User: A tyrosine sits amid a helical surface, with hydrophobic side chains nearby and charged ones on either side. This is the site on a DUF2508 family protein from Anaerotruncus colihominis. How does my antibody Fv meet it?

Target: MFKSRQKGKEHMNISTLECIHKLLKDKTEEINKKEREAQKLLYELQESDTADESLIKKQETIANAYEKYYIKLVRALNDFVDQDW

Starting design: VH: DVQLKQSGSSLVQPSQSLSVTCTVSGFSLTSHSVHWVRQSPGKGLEWLGVIWKDGETDYNAAFISRLSITKDNSKSQVFFKMNSLQARDTAIYYCARSGYGYSGRAGMDYWGQGTSVTVSS VL: DIQVTQTPSSLSASLGGKVTITCKTSQDVDIFLAWYQHKPGKGPRLLIHYTRFLEPGIPSRFSGSGSGRDYSFSISNLEPEDIATYYCLQGGSGPTFGGGTKLEIK

Backbone model:
């Protein structure tokens, strides 16, 4: 996956880079799953006769927060992969 | 269960209009945008336009003069109208939901069954 | 308007092999690049969102990568069901499909 990009200079262990990449990818996938679950719950609340507007608004905020952080993690993962190590 | 079900005509004469209704279930039109895309043999997939959660629209510049997308949130329906059809508009027309998320930029994850439109000579 | 150049326009490959398709955009599209599979008689199927993340149920032999203006999509261990046309899609607002890549398997 990663290749050493610097000859004759400081160079990171390729195994360490692969470990970091896996941790970032796994966390990003976890947050995506949580976002999808939060969106599903939001829809269920919106269709419920018993949920009030305050509860729906709180759940909307939670779902949007997960999406926001998912996007940040995806950007961080892309930056990590593109970095000259 | 997320579904998008399409109606509308399948045979149109030149210069006539196409109308397609997309009825959605399993999600709210206030939580997802809905896009329209067509597939033609000569051009593959072409994005036509979107109606956003708030009811604003954006259209592909090539179609903006003859395309109108509206919706009724309470009926879970999106309405697509394209005027002045010609032979080159022969295609399969799809409605599609924005992917999960507030931003609507994760692609289009659920698609209607398609409305096959033939413009006769 | 963001232009998308998808290459190649067609591919032929062997079962069990690997193929790679590229999309180049006229502007930086950040993470917002998706990949679709389209088979005759069926609607398009979203495979990958945000450059590299698989949709639920999509096998791990599909992969995506890229950033900025240069994006790649690969299928490894090709199977007969992979015969299709593949498209990239850039952005959320004002999206543009690539021209498509028709995949044949010998």
């Amino acid at each position: 996956m990663f290749k050493s990009r610097q000859k004759g200079k400081e160079h990171m262990n390729i195994s360490t880079l692969e470990c970091i990449h896996k941790l970032l990818k796994d966390k990003t996938e976890e947050i995506n799953k949580k976002e999808r679950e939060a969106q599903k719950l939001l829809y269920e609340l919106q269709e419920s006769d018993t949920a009030d507007e305050s509860l729906i608004k709180k759940q909307e905020t939670i779902a949007n927060a997960y999406e926001k952080y998912y996007i940040k993690l995806v950007r961080a993962l892309n930056d990590f992969v593109d970095q000259d190590w | 269960d997320v579904q998008l079900k399409q109606s509308g005509s399948s045979l149109v004469q030149p210069s006539q209009s196409l109308s397609v209704t997309c009825t959605v279930s399993g999600f709210s039109l206030t939580s997802h945008s809905v896009h329209w895309v067509r597939q033609s043999p000569g051009k593959g997939l072409e994005w036509l336009g979107v109606i956003w959660k708030d009811g604003e629209t954006d259209y592909n510049a090539a179609f903006i003069s003859r395309l109108s997308i509206t919706k009724d949130n309470s009926k879970s329906q999106v309405f697509f109208k394209m005027n002045s059809l010609q032979a080159r508009d022969t295609a399969i027309y799809y409605c599609a939901r924005s992917g999960y998320g507030y931003s609507g930029r994760a692609g289009m994850d659920y698609w209607g069954q398609g409305t096959s439109v033939t413009v006769s000579s | 308007d963001i232009q998308v150049t998808q290459t190649p326009s067609s591919l032929s490959a062997s079962l069990g092999g690997k193929v790679t398709i590229t999309c180049k955009t006229s502007q930086d599209v950040d993470i917002f690049l998706a990949w679709y599979q389209h088979k005759p008689g069926k609607g398009p199927r979203l495979l990958i969102h945000y450059t590299r993340f698989l949709e639920p149920g999509i096998p791990s032999r599909f992969s995506g990568s890229g950033s900025g203006r240069d994006y790649s999509f690969s299928i490894s261990n090709l199977e007969p069901e992979d015969i299709a046309t593949y498209y990239c899609l850039q952005g959320g607002s004002g999206p543009t499909f690539g021209g498509g890549t028709k995949l044949e398997i010998k």

Model: The structures are computed, so every effect on binding is a prediction rather than a measurement. H: and L: mark the binder's heavy and light chains, each numbered sequentially, and target residues have no prefix.

That tyrosine, Tyr70, lies against L:His49 and L:Tyr50. Nearby, L:Ile31 covers Ile71 and Val74, L:Asp30 pairs with Arg75, and CDR-H3 hydrogen-bonds to Glu67. Each step is compared with the template, the best design so far.

User: What does L:T51I do in CDR-L2?

Model: Predicted binding is improved, and this becomes the template. Isoleucine only grazes Asn78, as threonine does, but neighboring L:Arg52 gains packing against Val81, so the benefit may be indirect.

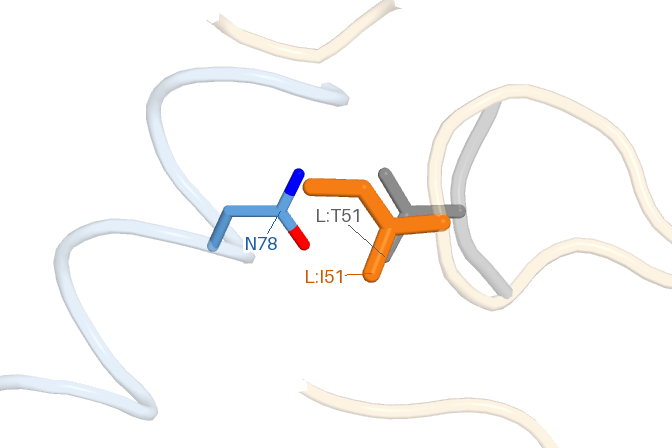
L:T51I near Asn78, with the old side chain gray, the new one orange and target residues blue. Throughout, dashed lines are the polar contacts of just the one model drawn; the discussion ignores those that don't recur across predictions.

User: And L:D30N in CDR-L1?

Model: The predicted effect is strongly negative. The salt bridge to Arg75 becomes a neutral hydrogen bond, and L:Ile31 loses its packing on that arginine. Since the shape hardly changes, the charge probably matters.

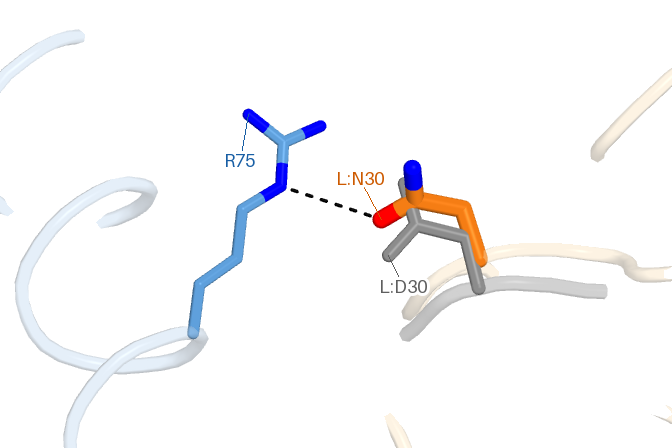
L:D30N beside target Arg75.

User: What about L:I51V?

Model: It is predicted to bind worse. The shorter valine has no steady target contact, and L:Arg52 leaves Val81, although L:Phe53 picks up Glu29.

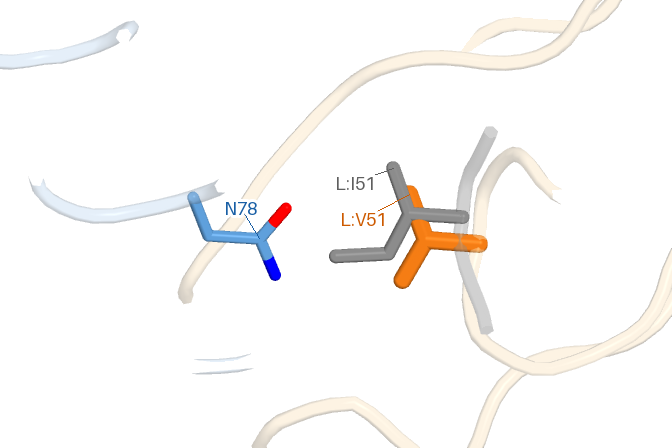
L:I51V with target Asn78.

User: And a longer side chain there, L:I51M?

Model: This is also inferior by the score. Methionine rests more fully against Asn78, but L:Arg52 again loses Val81. Reaching Asn78 is apparently not enough, and isoleucine stays.

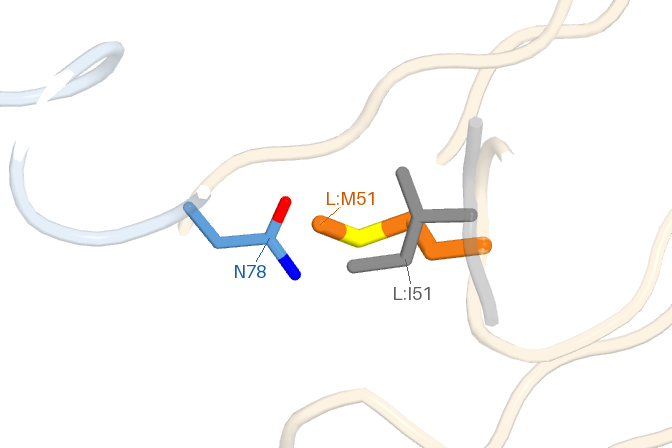
L:I51M with target Asn78.

User: How does H:Y100F fare in CDR-H3?

Model: Predicted binding is essentially unchanged, so the template stands. Without the hydroxyl, hydrogen bonds to Asn32 and Arg36 disappear, while the ring stays on Glu35 and Arg36 and meets Tyr70. Those bonds seem dispensable. L:Arg52 loses Val81 here too, so that contact is a doubtful explanation for the results at L:51.

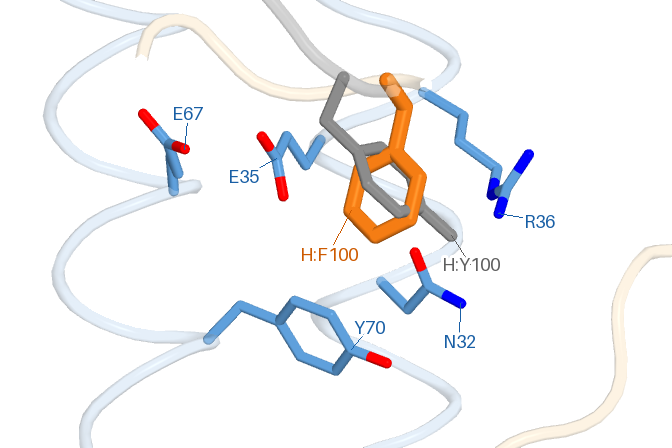
H:Y100F among target Asn32, Glu35, Arg36 and Tyr70.

User: What follows from L:F53M in CDR-L2?

Model: The predicted effect is positive, and the replacement is kept. Both side chains touch Thr28 and Val74, but methionine trades Leu77 for Tyr70. A flexible hydrophobic chain may fit this patch better than a rigid ring.

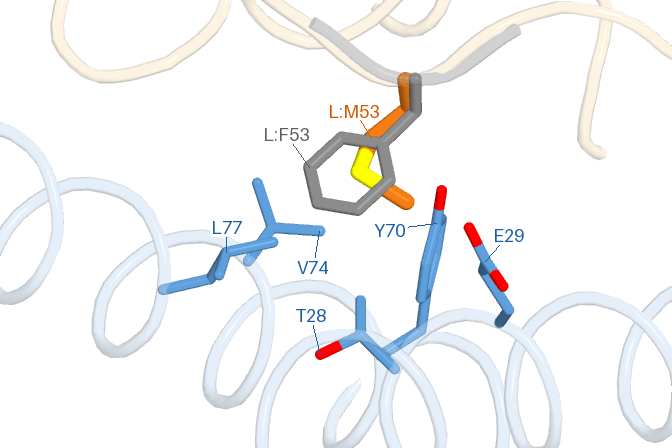
L:F53M among target Thr28, Tyr70, Val74 and Leu77.

User: Suppose H:G26V and H:T30V in CDR-H1 come with L:D30E and L:M53Y.

Model: Predicted binding is greatly reduced. L:Tyr53 swaps Tyr70 for Leu77, and adjacent L:Arg52 loses its packing on Asn78 and Val81 and its salt bridge to Asp82. H:Val30 gives up a faint contact with Gln46. Yet L:Glu30 still pairs with Arg75, and the H:Val26 backbone bonds to Tyr43. Disturbance of CDR-L2 is a plausible cause, though no replacement is isolated.

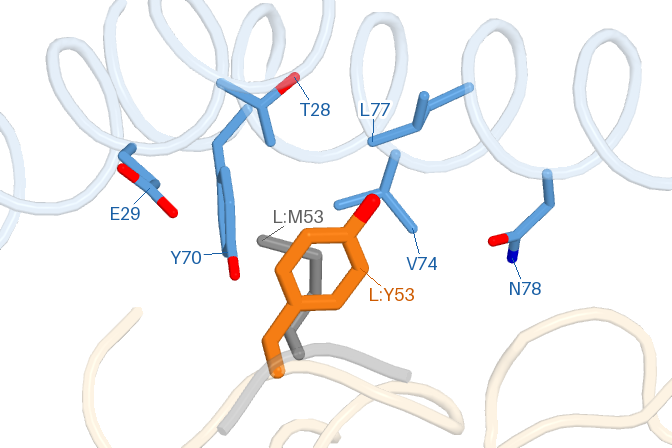
L:M53Y among target Thr28, Tyr70, Val74 and Leu77.

User: What about H:Y100G, L:F32Y, L:R52L and L:S93G together?

Model: The combination is superior by the score, and all four enter the template. In CDR-L1, L:Tyr32 adds a hydroxyl and hydrogen-bonds to Arg75, which phenylalanine only skims. L:Leu52 keeps arginine's packing on Leu77 and Asn78 but gives up Val81 and the polar links to Asn78 and Asp82. Meanwhile, L:Ile51 settles against Asn78, and the L:Gly66 backbone bonds to it.

H:Gly100 sheds most of tyrosine's contacts, and L:93 in CDR-L3 has no steady contact either way. The gains around Arg75 and Asn78 may outweigh the losses, but the credit belongs to the group.

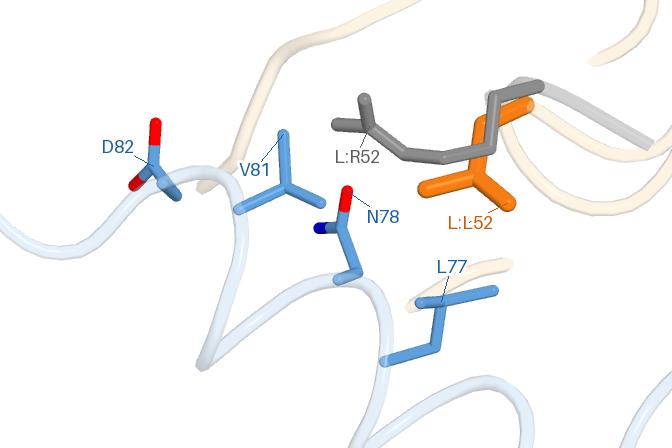
L:R52L near target Leu77, Asn78, Val81 and Asp82.

User: And H:S98A, H:G100R and H:G101S with L:L52R?

Model: The predicted effect is about neutral, so none is kept. H:Arg100 bonds to Asn32 and pairs with Glu35, but sits near the like charge of Arg36. The H:Ser101 backbone bonds to Glu67, H:98 stays out of contact, and L:Arg52 regains Asp82. Charge repulsion and lost packing at L:Ile31 and L:Ile51 may cancel these gains.

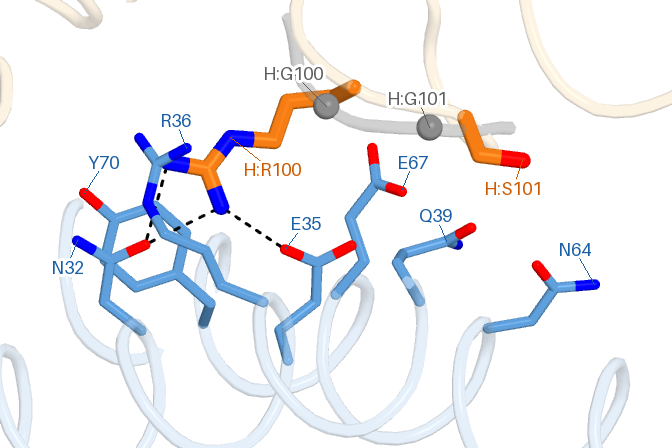
H:G100R and H:G101S near target Asn32, Glu35, Arg36 and Glu67.

User: What does H:S103T do in CDR-H3?

Model: It leaves predicted binding about unchanged, and serine stays. Threonine preserves the backbone and side-chain hydrogen bonds to Glu67. Its extra methyl brings packing against Glu67 and Ile71 with no evident benefit.

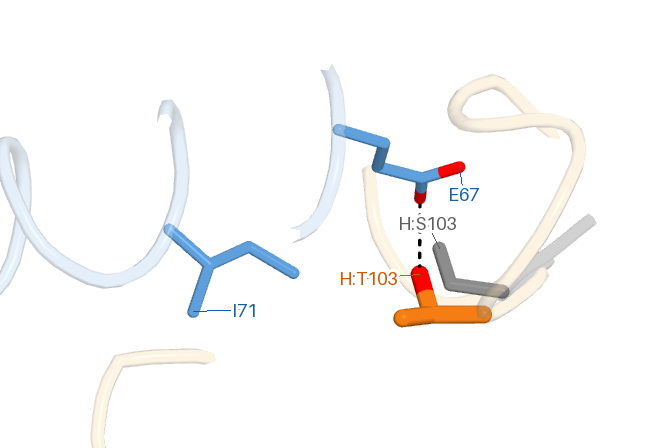
H:S103T beside target Glu67 and Ile71.

User: How about L:D30W?

Model: That design is predicted to bind worse. Tryptophan lies against Ile71 and Arg75, but the salt bridge is gone, as is the bond from L:Tyr32. As with asparagine, Arg75 seems to prefer a charged partner.

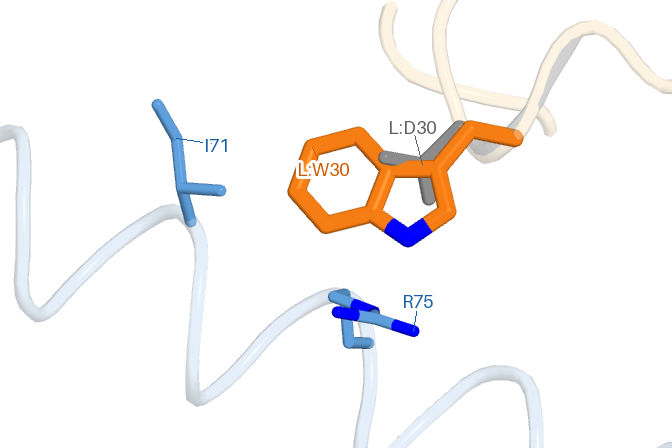
L:D30W beside target Ile71 and Arg75.

User: Take H:G26F, H:G104H, L:I51L and L:L52V as one step.

Model: It is far inferior by the score. H:Phe26 loses the backbone bond to Tyr43, H:His104 makes no lasting contact, and neighboring H:Ser103 loses its side-chain bond to Glu67. L:Leu51 and L:Val52 only brush the Leu77 and Asn78 patch that their predecessors cover. Several regions loosen together, so the blame cannot be assigned.

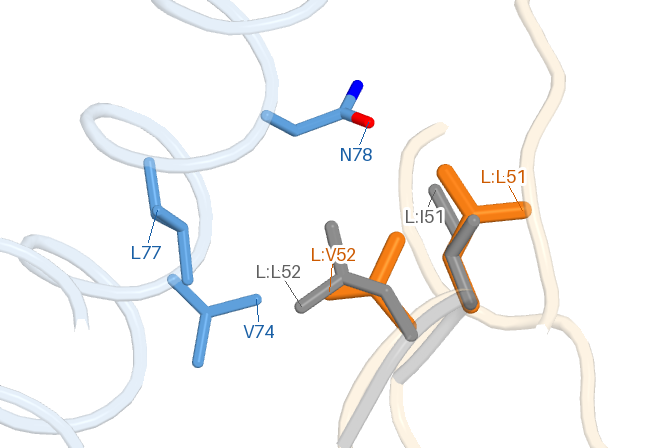
L:L52V and L:I51L near target Val74, Leu77 and Asn78.

User: What happens with H:F27W, H:S28F, H:Y102Q and L:H49Q?

Model: Predicted binding is reduced. H:Phe28 gains packing on Tyr43, Gln46 and Glu47 while H:Trp27 stays peripheral, but CDR-H1 loses hydrogen bonds to Tyr43 and Gln46. H:Gln102 keeps the backbone bond to Glu67 without tyrosine's packing on Asn64, and L:Gln49 lets go of Tyr70. Any of these losses could contribute.

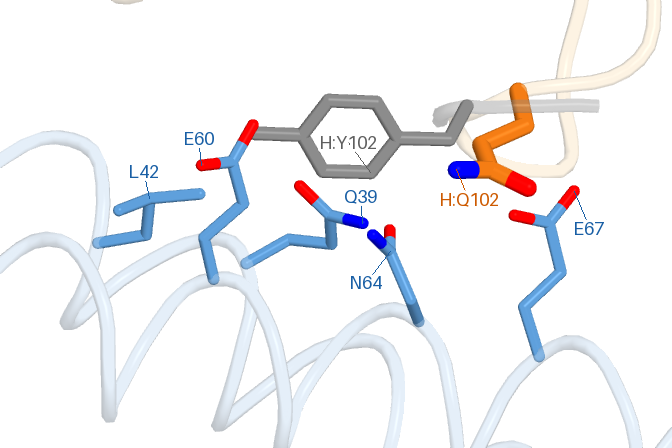
H:Y102Q with target residues including Asn64 and Glu67.

User: And L:H49E alone?

Model: The predicted effect is negative. This framework histidine both hydrogen-bonds to Tyr70 and rests against it, while glutamate does neither. Contacts with Gln46, Asn64 and Val74 also drop away elsewhere. Since glutamine misses Tyr70 too, a polar ring appears to suit this spot.

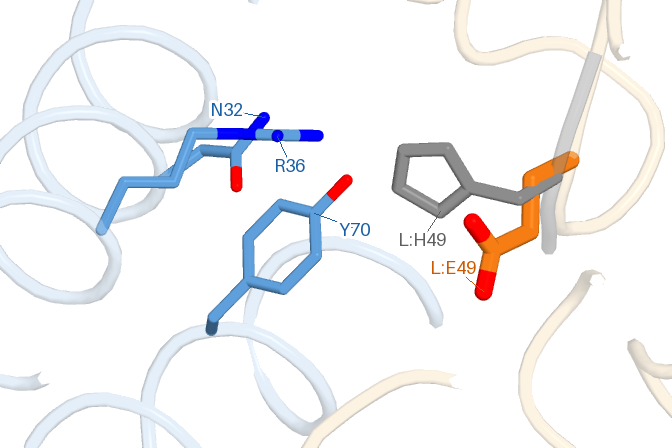
L:H49E near target Asn32, Arg36 and Tyr70.

User: What does L:L52N give?

Model: A design that is inferior by the score. Asparagine hydrogen-bonds to Asn78, but leucine's packing on Leu77 and Asn78 is lost, and L:Ile51 and L:Gly66 lose their hold on Asn78. The polar contact apparently cannot repay that.

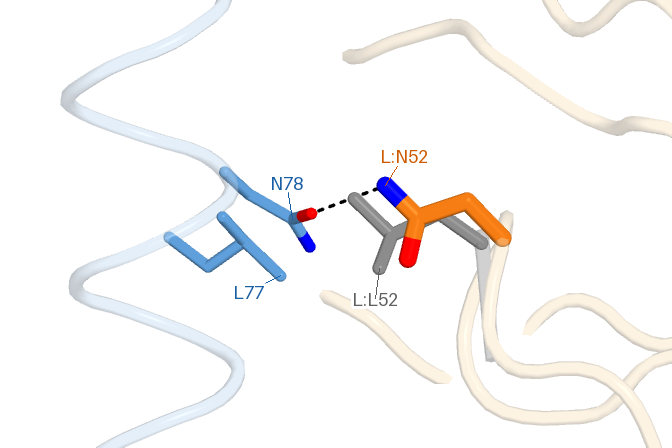
L:L52N beside target Leu77 and Asn78.

User: How do H:H32D, H:G100N, H:S103Y and L:I31F fare?

Model: Together they are predicted to bind much worse. Bulky H:Tyr103 loses serine's bonds to Glu67, H:Asp32 loses a light touch on Gln39, and Asn78 slips from L:Ile51 and L:Gly66. H:Asn100 remains marginal, while L:Phe31 covers the same residues as isoleucine. The losses at Glu67 and Asn78 are likely contributors, though the replacements cannot be separated.

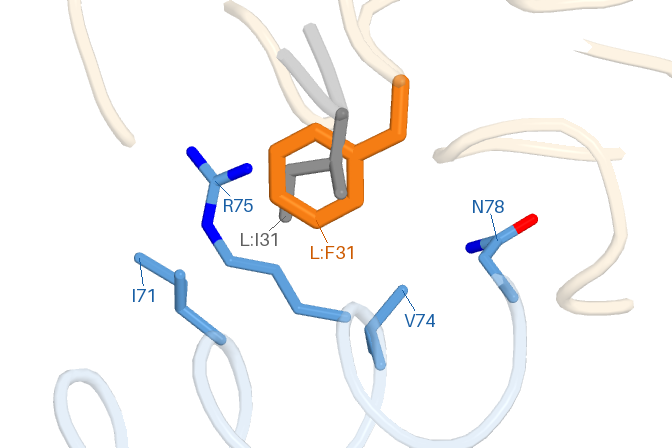
L:I31F among target Ile71, Val74, Arg75 and Asn78.

User: And H:H32L, L:D30E, L:Y32N and L:I51V?

Model: Predicted binding is reduced. L:Glu30 maintains the salt bridge, but the shorter L:Asn32 no longer reaches Arg75. L:Val51 only grazes Asn78, H:Leu32 drifts from Gln39, and L:Ile31 loses Ile71. Keeping the charge pair seems insufficient when its surroundings thin out.

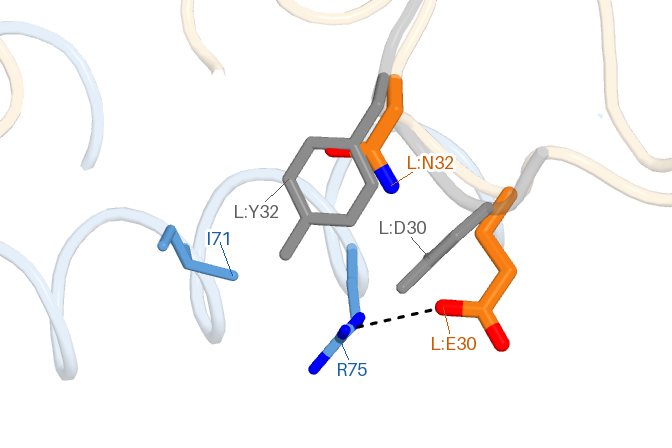
L:D30E and L:Y32N near target Ile71 and Arg75.

User: Which design comes out best overall?

Model: The template carrying H:Y100G, L:F32Y, L:T51I, L:R52L, L:F53M and L:S93G. It is predicted to bind far better than the start, and its interface is modeled with confidence.

Final design: VH: DVQLKQSGSSLVQPSQSLSVTCTVSGFSLTSHSVHWVRQSPGKGLEWLGVIWKDGETDYNAAFISRLSITKDNSKSQVFFKMNSLQARDTAIYYCARSGGGYSGRAGMDYWGQGTSVTVSS VL: DIQVTQTPSSLSASLGGKVTITCKTSQDVDIYLAWYQHKPGKGPRLLIHYILMLEPGIPSRFSGSGSGRDYSFSISNLEPEDIATYYCLQGGGGPTFGGGTKLEIK

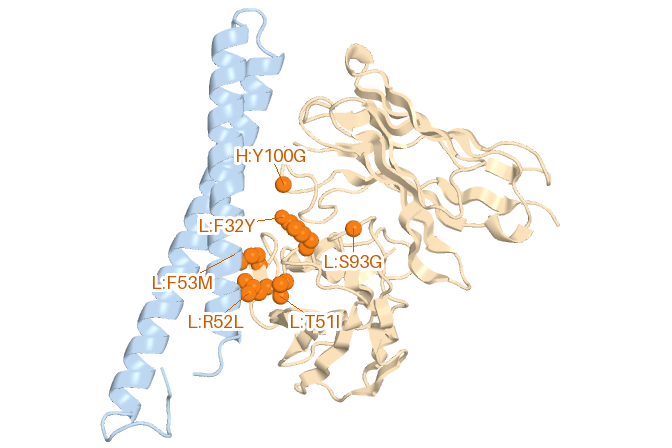
The final complex, with the target pale blue, the binder pale orange and side chains that differ from the start as orange spheres.

User: So what does this target want from a binder?

Model: The predictions favor an interface carried largely by the light chain. At Arg75, they favor aspartate at L:30, accompanied in the best design by a hydrogen-bonding tyrosine at L:32. Around Tyr70, Ile71 and Val74, they favor histidine's polar ring at L:49 and flexible methionine at L:53, alongside the packing of L:Ile31 and L:Tyr50. Near Leu77 and Asn78, isoleucine is preferred at L:51, and leucine over asparagine at L:52.

On the heavy chain, they favor a small hydroxyl side chain at H:103 for Glu67. The best design also keeps H:Tyr102 on Asn64 and the bonds from H:Gly26 and H:Ser31 to Tyr43 and Gln46, whereas H:100 appears tolerant.

The predictions argue against removing the charge at L:30, giving up Tyr70 at L:49 or trading packing for a short polar side chain at L:52. Less certainly, they also disfavor added bulk that displaces existing hydrogen bonds.